The target is UPF0301 protein CV_3909 from Chromobacterium violaceum: MESLSLSHHFLIAMPGMGDPLFAKSLVYLCEHGEHGAMGLIINKPSGIAMAQLFDQIDLPLDDEDTRTGLVYFGGPVQPDRGFVLHQPAGNWQSSLMVTDDIALTTSKDVLVAVSEGKKPEQLLISLGYAGWSAGQLEKEIADNGWLTVPAEPSIVFDLPYEERYDAAMALLGFDPSLLSSDVGHA

The starting design is a 68-residue minibinder: NPYIERVISGIQAYIYFFEEKLKIKFSKEEVEEFLELLEEFEKEGYGDNPYLKKAKEYLEKKLEELNQ

A model of the two together, with the target as the first chain:
């Protein structure tokens, strides 16, 4: 590996990013290498709940706490495709091990497992994902579009989505008030 | 349109990620669908986007391989 890998890192959108799609977004990177990067925005709800998603894919979902869970907007690529970030990794048909314990799965079998009450202990489901071509993420970081920090799973799976951006900033030792949109909006 | 530019820039990484990391092979029809999408973006004025050019070259090569 000739470059640093940012898999299992957060990308924290800086006010100077300029891309309205990513304004105040927190991205969890699943893959980063010389051919590009792939991640999920984890702090922006899609507007539908798990119950609606499972109706659309014709799978029953009976667990009330799961039915009310949010589905997230993961990014603009393949916006009708589900991506499940989950812990533990398990064994699924189309799954990337992001770490030894966290995986990204896009095959239907993980959703069938959720429907059958056999869901992974921790999960976040998104529609679509964010991608970067070779060299693109590195250029955006060099242009101060993103701060990066090793990811903390509890921010992904346990925190309310509204708190995730500031919690990621706190991992860097920053007071969230120091980087408010008012300070960096110029 | 920054949404479209993001879709364009992500397509090559998406295809690479699925094939190399997830071991999902795209069918000829799926590759053709991605090419059609990029061609529509060219008609919308994105033909000079360097990521569109890269993605198109990648998909055209892949389509040639699938036709063999």
């Amino acid at each position: 590996m000739e470059s640093l890998s940012l898999s299992h890192h957060f990308l924290i959108a800086m006010p100077g990013m300029g891309d309205p799609l990513f304004a105040k977004s927190l991205v969890y990177l699943c893959e980063h290498g010389e051919h590009g990067a792939m991640g999920l925005i984890i702090n922006k709800p899609s507007g539908i709940a798990m119950a609606q998603l499972f109706d659309q894919i014709d799978l029953p979902l009976d667990d009330e706490d799961t039915r009310t869970g949010l589905v997230y907007f993961g990014g603009p690529v393949q916006p009708d495709r589900g991506f499940v970030l989950h812990q533990p990794a398990g064994n699924w048909q189309s799954s990337l091990m992001v770490t030894d314990d966290i995986a990204l799965t896009t095959s239907k079998d993980v959703l069938v497992a959720v429907s059958e009450g056999k869901k992974p202990e921790q999960l976040l489901i998104s529609l679509g994902y964010a991608g970067w071509s070779a060299g693109q993420l590195e250029k955006e970081i060099a242009d101060n579009g993103w701060l990066t920090v090793p990811a903390e799973p509890s921010i992904v799976f346990d925190l309310p989505y509204e708190e995730r951006y500031d919690a990621a900033m706190a991992l860097l030792g920053f007071d969230p008030s120091l980087l408010s949109s008012d300070v960096g909006h110029a | 349109n920054p949404y479209i530019e993001r879709v364009i820039s992500g397509i090559q990484a998406y295809i690479y990620f699925f094939e190399e990391k997830l071991k999902i092979k795209f069918s000829k029809e799926e590759v053709e669908e991605f090419l059609e999408l990029l061609e529509e973006f060219e008609k919308e004025g994105y033909g000079d986007n360097p990521y569109l050019k890269k993605a198109k070259e990648y998909l055209e090569k892949k389509l040639e391989e699938l036709n063999q």

The site spans target strands bearing Glu31, Met38, Phe83, Leu96 and Tyr129, the surrounding loops, and a helix bearing Gln136 and Glu140. The binder lays its first helix across this surface. All structures and binding effects here come from computation, not measurement. Each trial mutates the template, meaning the best design so far, and is compared with it. Mutations always name binder residues.

Trial 1 combines p.Ser9Gln and p.Leu22His, both in the first helix. Ser9 hydrogen-bonds to target Ser133 and Gln136, while Leu22 rests on target Ser95 and Leu96. Predicted affinity improves greatly, and both mutations enter the template. Gln9 lies along target Trp132, Ser133 and Gln136, bonding to the Ser133 backbone. His22 keeps Leu96 and adds a hydrogen bond to target Glu31, and binder Tyr14 shifts from target Gln78 toward Phe83. Longer reach at 9 or a polar partner for Glu31 could each explain the gain.

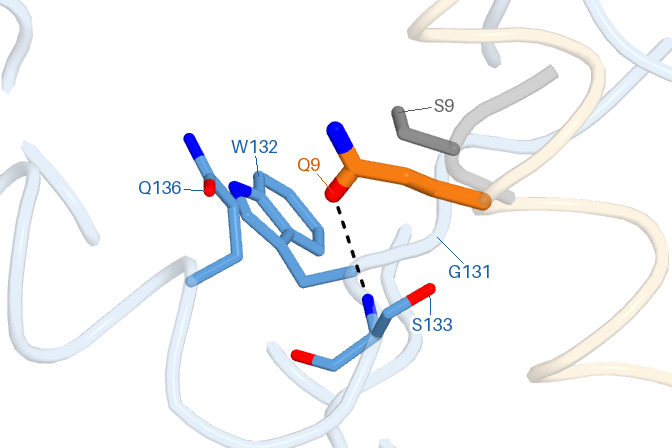
p.Ser9Gln beside target Trp132, Ser133 and Gln136, with the old side chain gray, the new one orange and target residues blue. These views use one predicted model apiece and draw its polar contacts as dashes; the description keeps to bonds found in a majority of the models.

Trial 2 pairs p.Ala13Leu with p.Ile24His. Ala13, midway along the first helix, sits against target Gly131, and Ile24, in the following loop, touches target Ser94 and Ser95. The predicted binding outlook is strongly negative, so the template stays. No reliable binding mode emerges. Leucine may be too large for a spot so near the target backbone, although His24 could also be responsible.

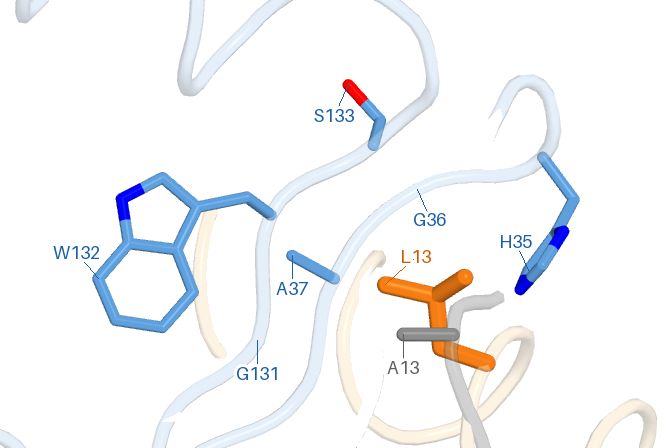
p.Ala13Leu near target Gly36, Gly131 and Trp132.

Trial 3 makes p.Arg6Ala and p.Phe18His. Arg6 forms salt bridges with target Asp19 and Glu140 and touches Phe22, while Phe18 lies on target Met38, Leu96 and Thr106. The target is expected to be bound far worse than by the template, and the binder's placement becomes uncertain. Alanine cannot pair with the acids, and histidine is a polar substitute on a largely hydrophobic patch, so either loss could matter.

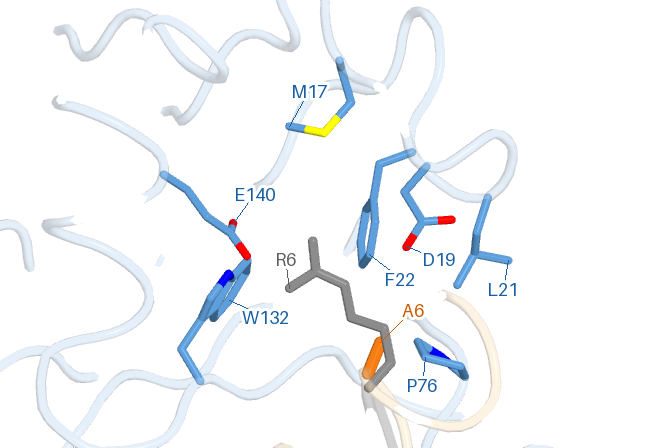
p.Arg6Ala with target Asp19, Phe22 and Glu140.

Trial 4 changes the third helix by p.Leu52Phe, where leucine has no lasting contact with the target. What follows in the model is impaired binding, and the mutation is dropped. Phenylalanine makes no lasting contact either. The interface offers no explanation, though a larger ring might disturb the binder's own packing.

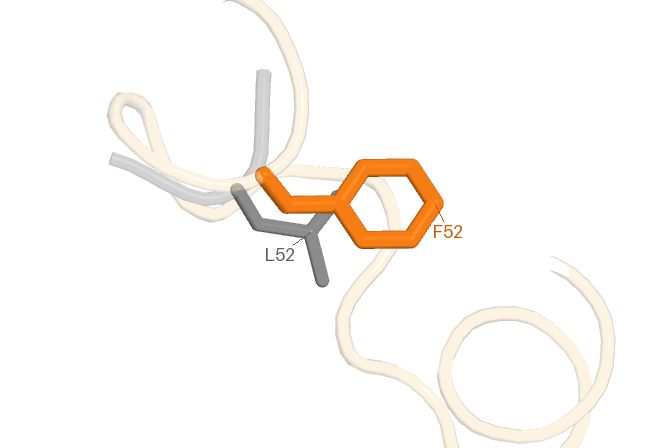
p.Leu52Phe, with no target residue near enough to draw.

Trial 5 applies p.Tyr16Leu to a residue resting on target His35. Binding should weaken sharply, by prediction, and Tyr16 stays. Leucine still touches His35, and binder Phe17 even gains target Met38, so lost contacts do not account for the drop. A flat ring with a hydroxyl may suit the histidine better than a branched aliphatic group does.

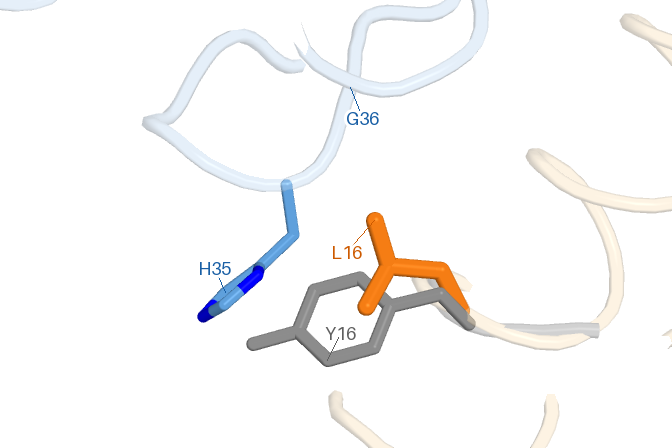
p.Tyr16Leu beside target His35 and Gly36.

Trial 6 tests p.Phe34Gln in the second helix, where the ring leans on target Gln78. Predicted affinity declines, and the template is kept. Gln34 only grazes Gln78, although binder Tyr3 picks up target Leu21. The flexible, polar side chain probably covers this loop less well than the ring.

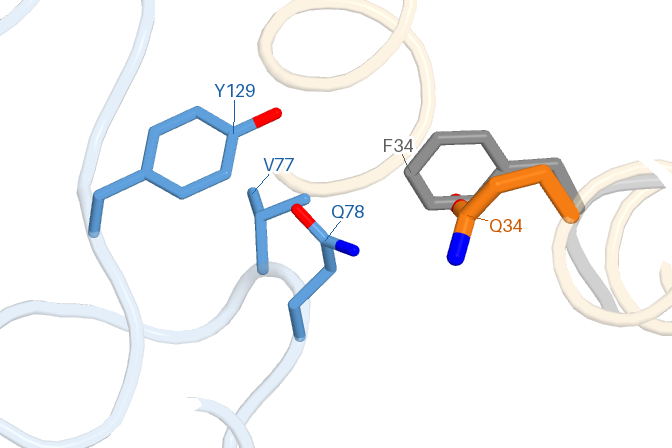
p.Phe34Gln near target Val77, Gln78 and Tyr129.

Trial 7 joins p.Tyr3Phe and p.Phe18Leu. Tyr3 lies against target Pro76, and Phe18 against Met38, Leu96 and Thr106. The computed outlook for binding is very unfavorable, and neither is retained. Phe3 keeps Pro76, but Leu18 no longer reaches Thr106, and binder Tyr14 loses target Phe83. Leucine may underfill the patch, though the missing hydroxyl at 3 cannot be excluded as a cause.

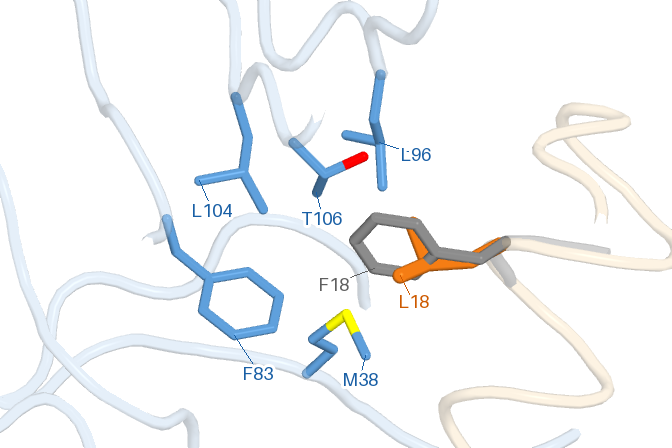
p.Phe18Leu among target Met38, Phe83, Leu96 and Thr106.

Trial 8 introduces p.Pro2Leu at the start of the first helix, where proline makes no consistent target contact. The target is predicted to be bound better, and Leu2 joins the template. It settles against target Asp19, and binder Phe17 gains target Met38. The longer side chain probably helps by reaching a loop that proline does not hold.

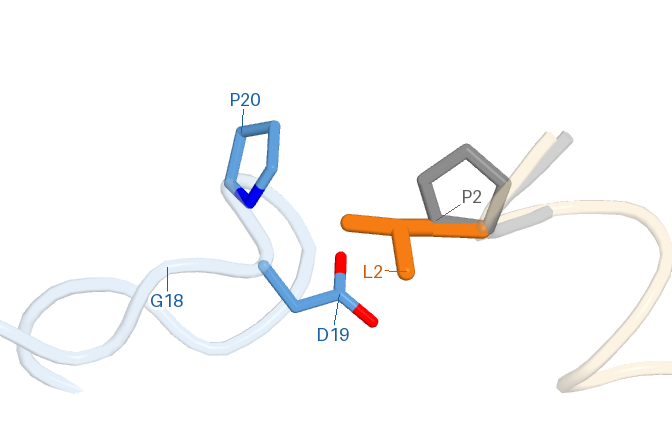
p.Pro2Leu beside target Gly18, Asp19 and Pro20.

Trial 9 combines p.Tyr16Leu with p.Phe17Trp. Tyr16 touches target His35, and Phe17 covers target Glu31, Gly36, Ala37 and Met38. The modelled consequence is severely impaired binding, and both are discarded. The complex has no dependable arrangement. Tryptophan may crowd the strand, but Leu16 is already costly alone, so this says little about Trp17.

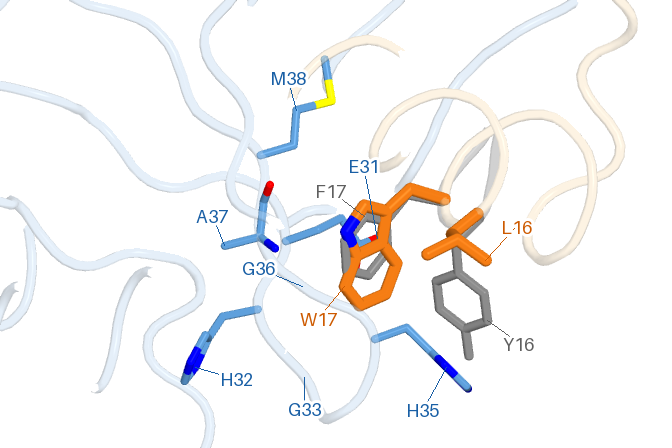
p.Phe17Trp and p.Tyr16Leu near target Glu31, His35, Gly36 and Met38.

Trial 10 makes p.Gln9Ser and p.Ala13Leu. Gln9 runs along target Trp132, Ser133 and Gln136, and Ala13 meets Gly131. The hold on the target is predicted to weaken greatly, leaving the template unchanged. Again the binder cannot be placed with confidence. Since the starting design docks with Ser9, and this also happened with Leu13 in trial 2, crowding at 13 is the likelier cause.

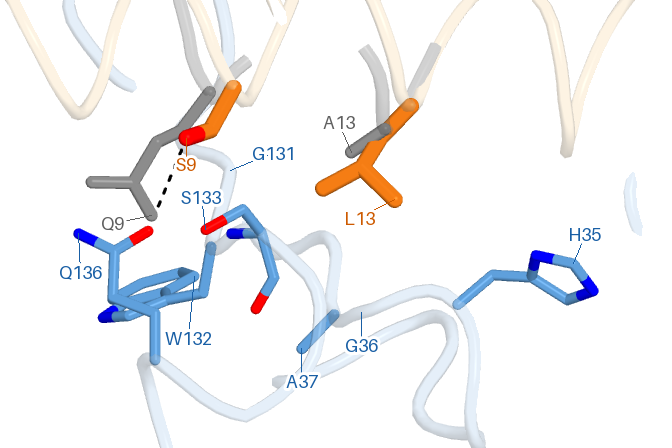
p.Gln9Ser and p.Ala13Leu near target Gly131, Trp132, Ser133 and Gln136.

Trial 11 pairs p.Tyr3Gln with p.His22Phe. Tyr3 contacts target Pro76, while His22 bonds to target Glu31 and touches Leu96. Predicted affinity falls steeply, and neither is kept. Gln3 scarcely meets Pro76. Phe22 spreads over target Met38, Ser94 to Leu96, Leu104 and Thr106 but cannot bond to Glu31, and binder Gln9 loses target Trp132. The added hydrophobic contact apparently fails to make up for these losses.

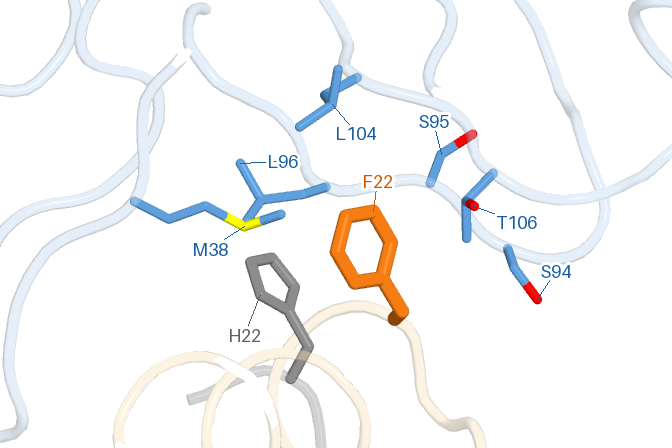
p.His22Phe among target Met38, Leu96, Leu104 and Thr106, with the old binder overlaid on the new pose.

Trial 12 tries p.Ala13Gln and p.Ile24Met. Ala13 faces target Gly131, and Ile24 lies on Ser94 and Ser95. The predicted outlook is much poorer, so the template stands. Gln13 bonds to the backbone of target His35 and Trp132, and Met24 adds Thr106. However, binder Gln9 loses Trp132, Gln136 and its side-chain bond to Ser133. A larger residue at 13 may displace its neighbor on the helix, though position 24 changes too.

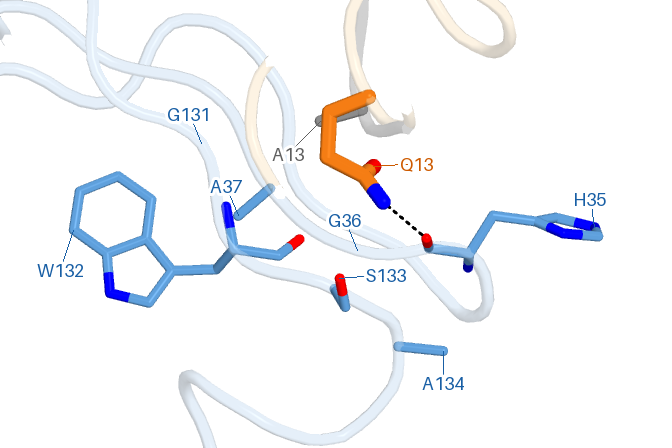
p.Ala13Gln among target His35, Gly36, Gly131 and Trp132.

Trial 13 applies p.Tyr14Gly, removing a side chain that bonds to target Arg81 and lies on Phe83 and Tyr129. The target is expected to be bound better, and Gly14 enters the template. Glycine hardly touches Tyr129, but binder Phe18 now reaches it, while Arg6 adds packing against target Asp19 and Val7 meets target Pro76. Glycine usually destabilizes a helix, so the gain suggests that the tyrosine kept the helix from seating closely.

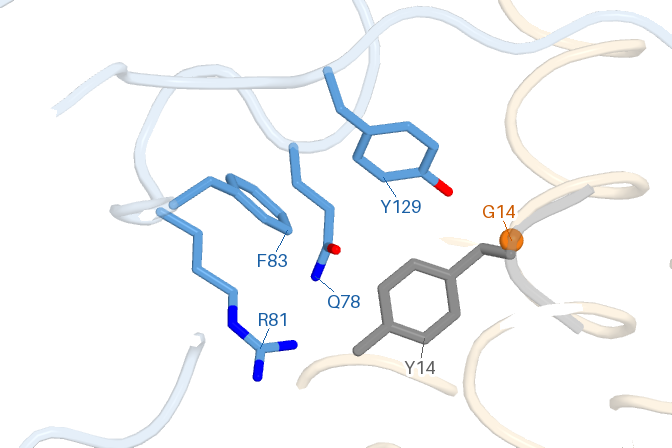
p.Tyr14Gly near target Arg81, Phe83 and Tyr129.

Trial 14 reverses a charge with p.Lys21Glu, at a lysine that forms a salt bridge with target Glu31. The model shows essentially no net effect on binding, and Lys21 stays. Glu21 puts a like charge near Glu31. The contacts do not explain this tolerance, though solvent may screen the pair.

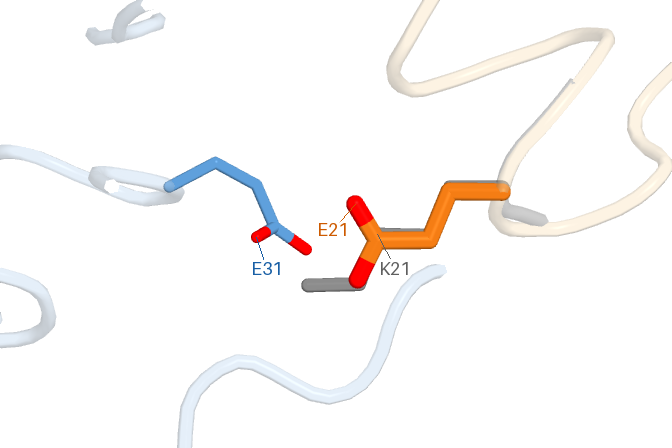
p.Lys21Glu beside target Glu31.

Trial 15 tests p.Gln9Phe, replacing the residue that touches target Trp132 and Gln136 and bonds to the Ser133 backbone. Predicted binding persists about unchanged, and Gln9 is retained. Phe9 lies on Ser133 and Gln136 without the hydrogen bond or the Trp132 contact. Covering this surface with a ring seems to serve about as well.

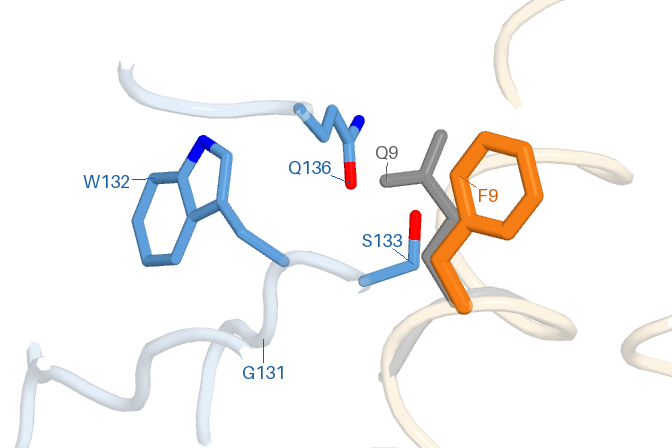
p.Gln9Phe beside target Trp132, Ser133 and Gln136.

Trial 16 makes p.Leu2Tyr, where leucine touches target Asp19. Predicted affinity shows no real departure from the template, which is kept. Tyr2 extends over target Gly18, Asp19 and Pro20. Once this loop is reached, wider coverage seems to add little.

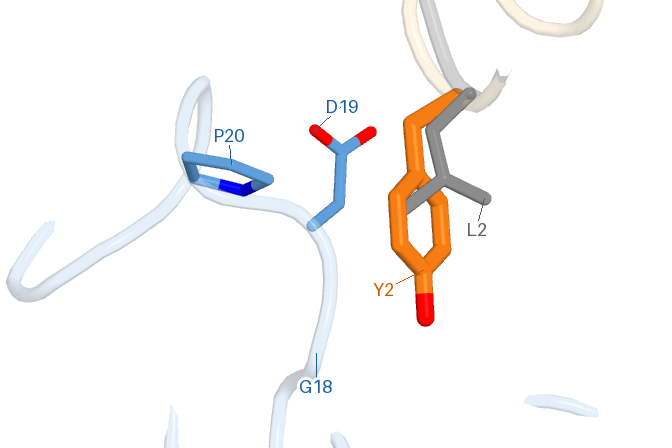
p.Leu2Tyr beside target Gly18, Asp19 and Pro20.

The best design is the template from trial 13, carrying p.Pro2Leu, p.Ser9Gln, p.Tyr14Gly and p.Leu22His. It has a confidently modelled interface and is predicted to bind far better than the start.

Its sequence is: NLYIERVIQGIQAGIYFFEEKHKIKFSKEEVEEFLELLEEFEKEGYGDNPYLKKAKEYLEKKLEELNQ

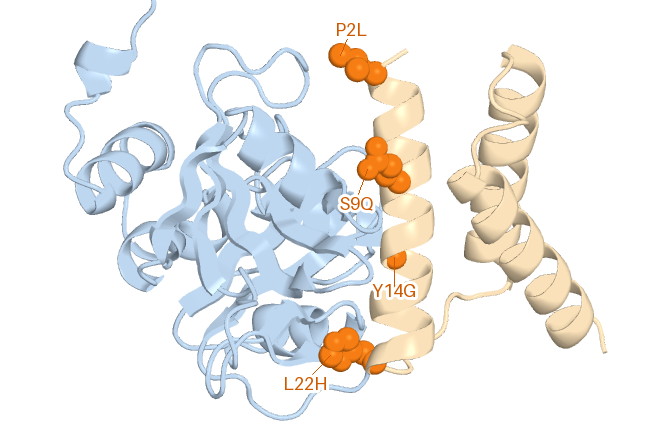
The final complex, with the target pale blue, the binder pale orange and side chains that differ from the start as orange spheres.

The predictions favor a closely seated first helix with small residues at its middle. Gly14 beats tyrosine opposite target Tyr129, and Ala13 appears to suit target Gly131, although larger residues there are tested only in pairs. Around them, the binder does best with Tyr16 on target His35, Phe17 over Gly36 to Met38, and Phe18 on the patch formed by Met38, Phe83, Leu96 and Leu104. Phe34 supports this from the second helix, against target Gln78.

Toward the helix's start, the favored residues are leucine or tyrosine at 2 against target Asp19, Tyr3 on Pro76, Arg6 pairing with Asp19 and Glu140, and glutamine or phenylalanine at 9 over Ser133 and Gln136. At the far end, His22 offers target Glu31 a hydrogen bond, while the charge at 21 matters little. The evidence for Tyr3, Arg6, Phe17, Phe18 and His22 comes only from paired mutations.

The predictions argue against bulk at 13, tyrosine at 14, giving up the rings at 16, 18 and 34, and phenylalanine at 52. Extra contacts are a poor guide here, and a close fit of the whole helix seems to count for more.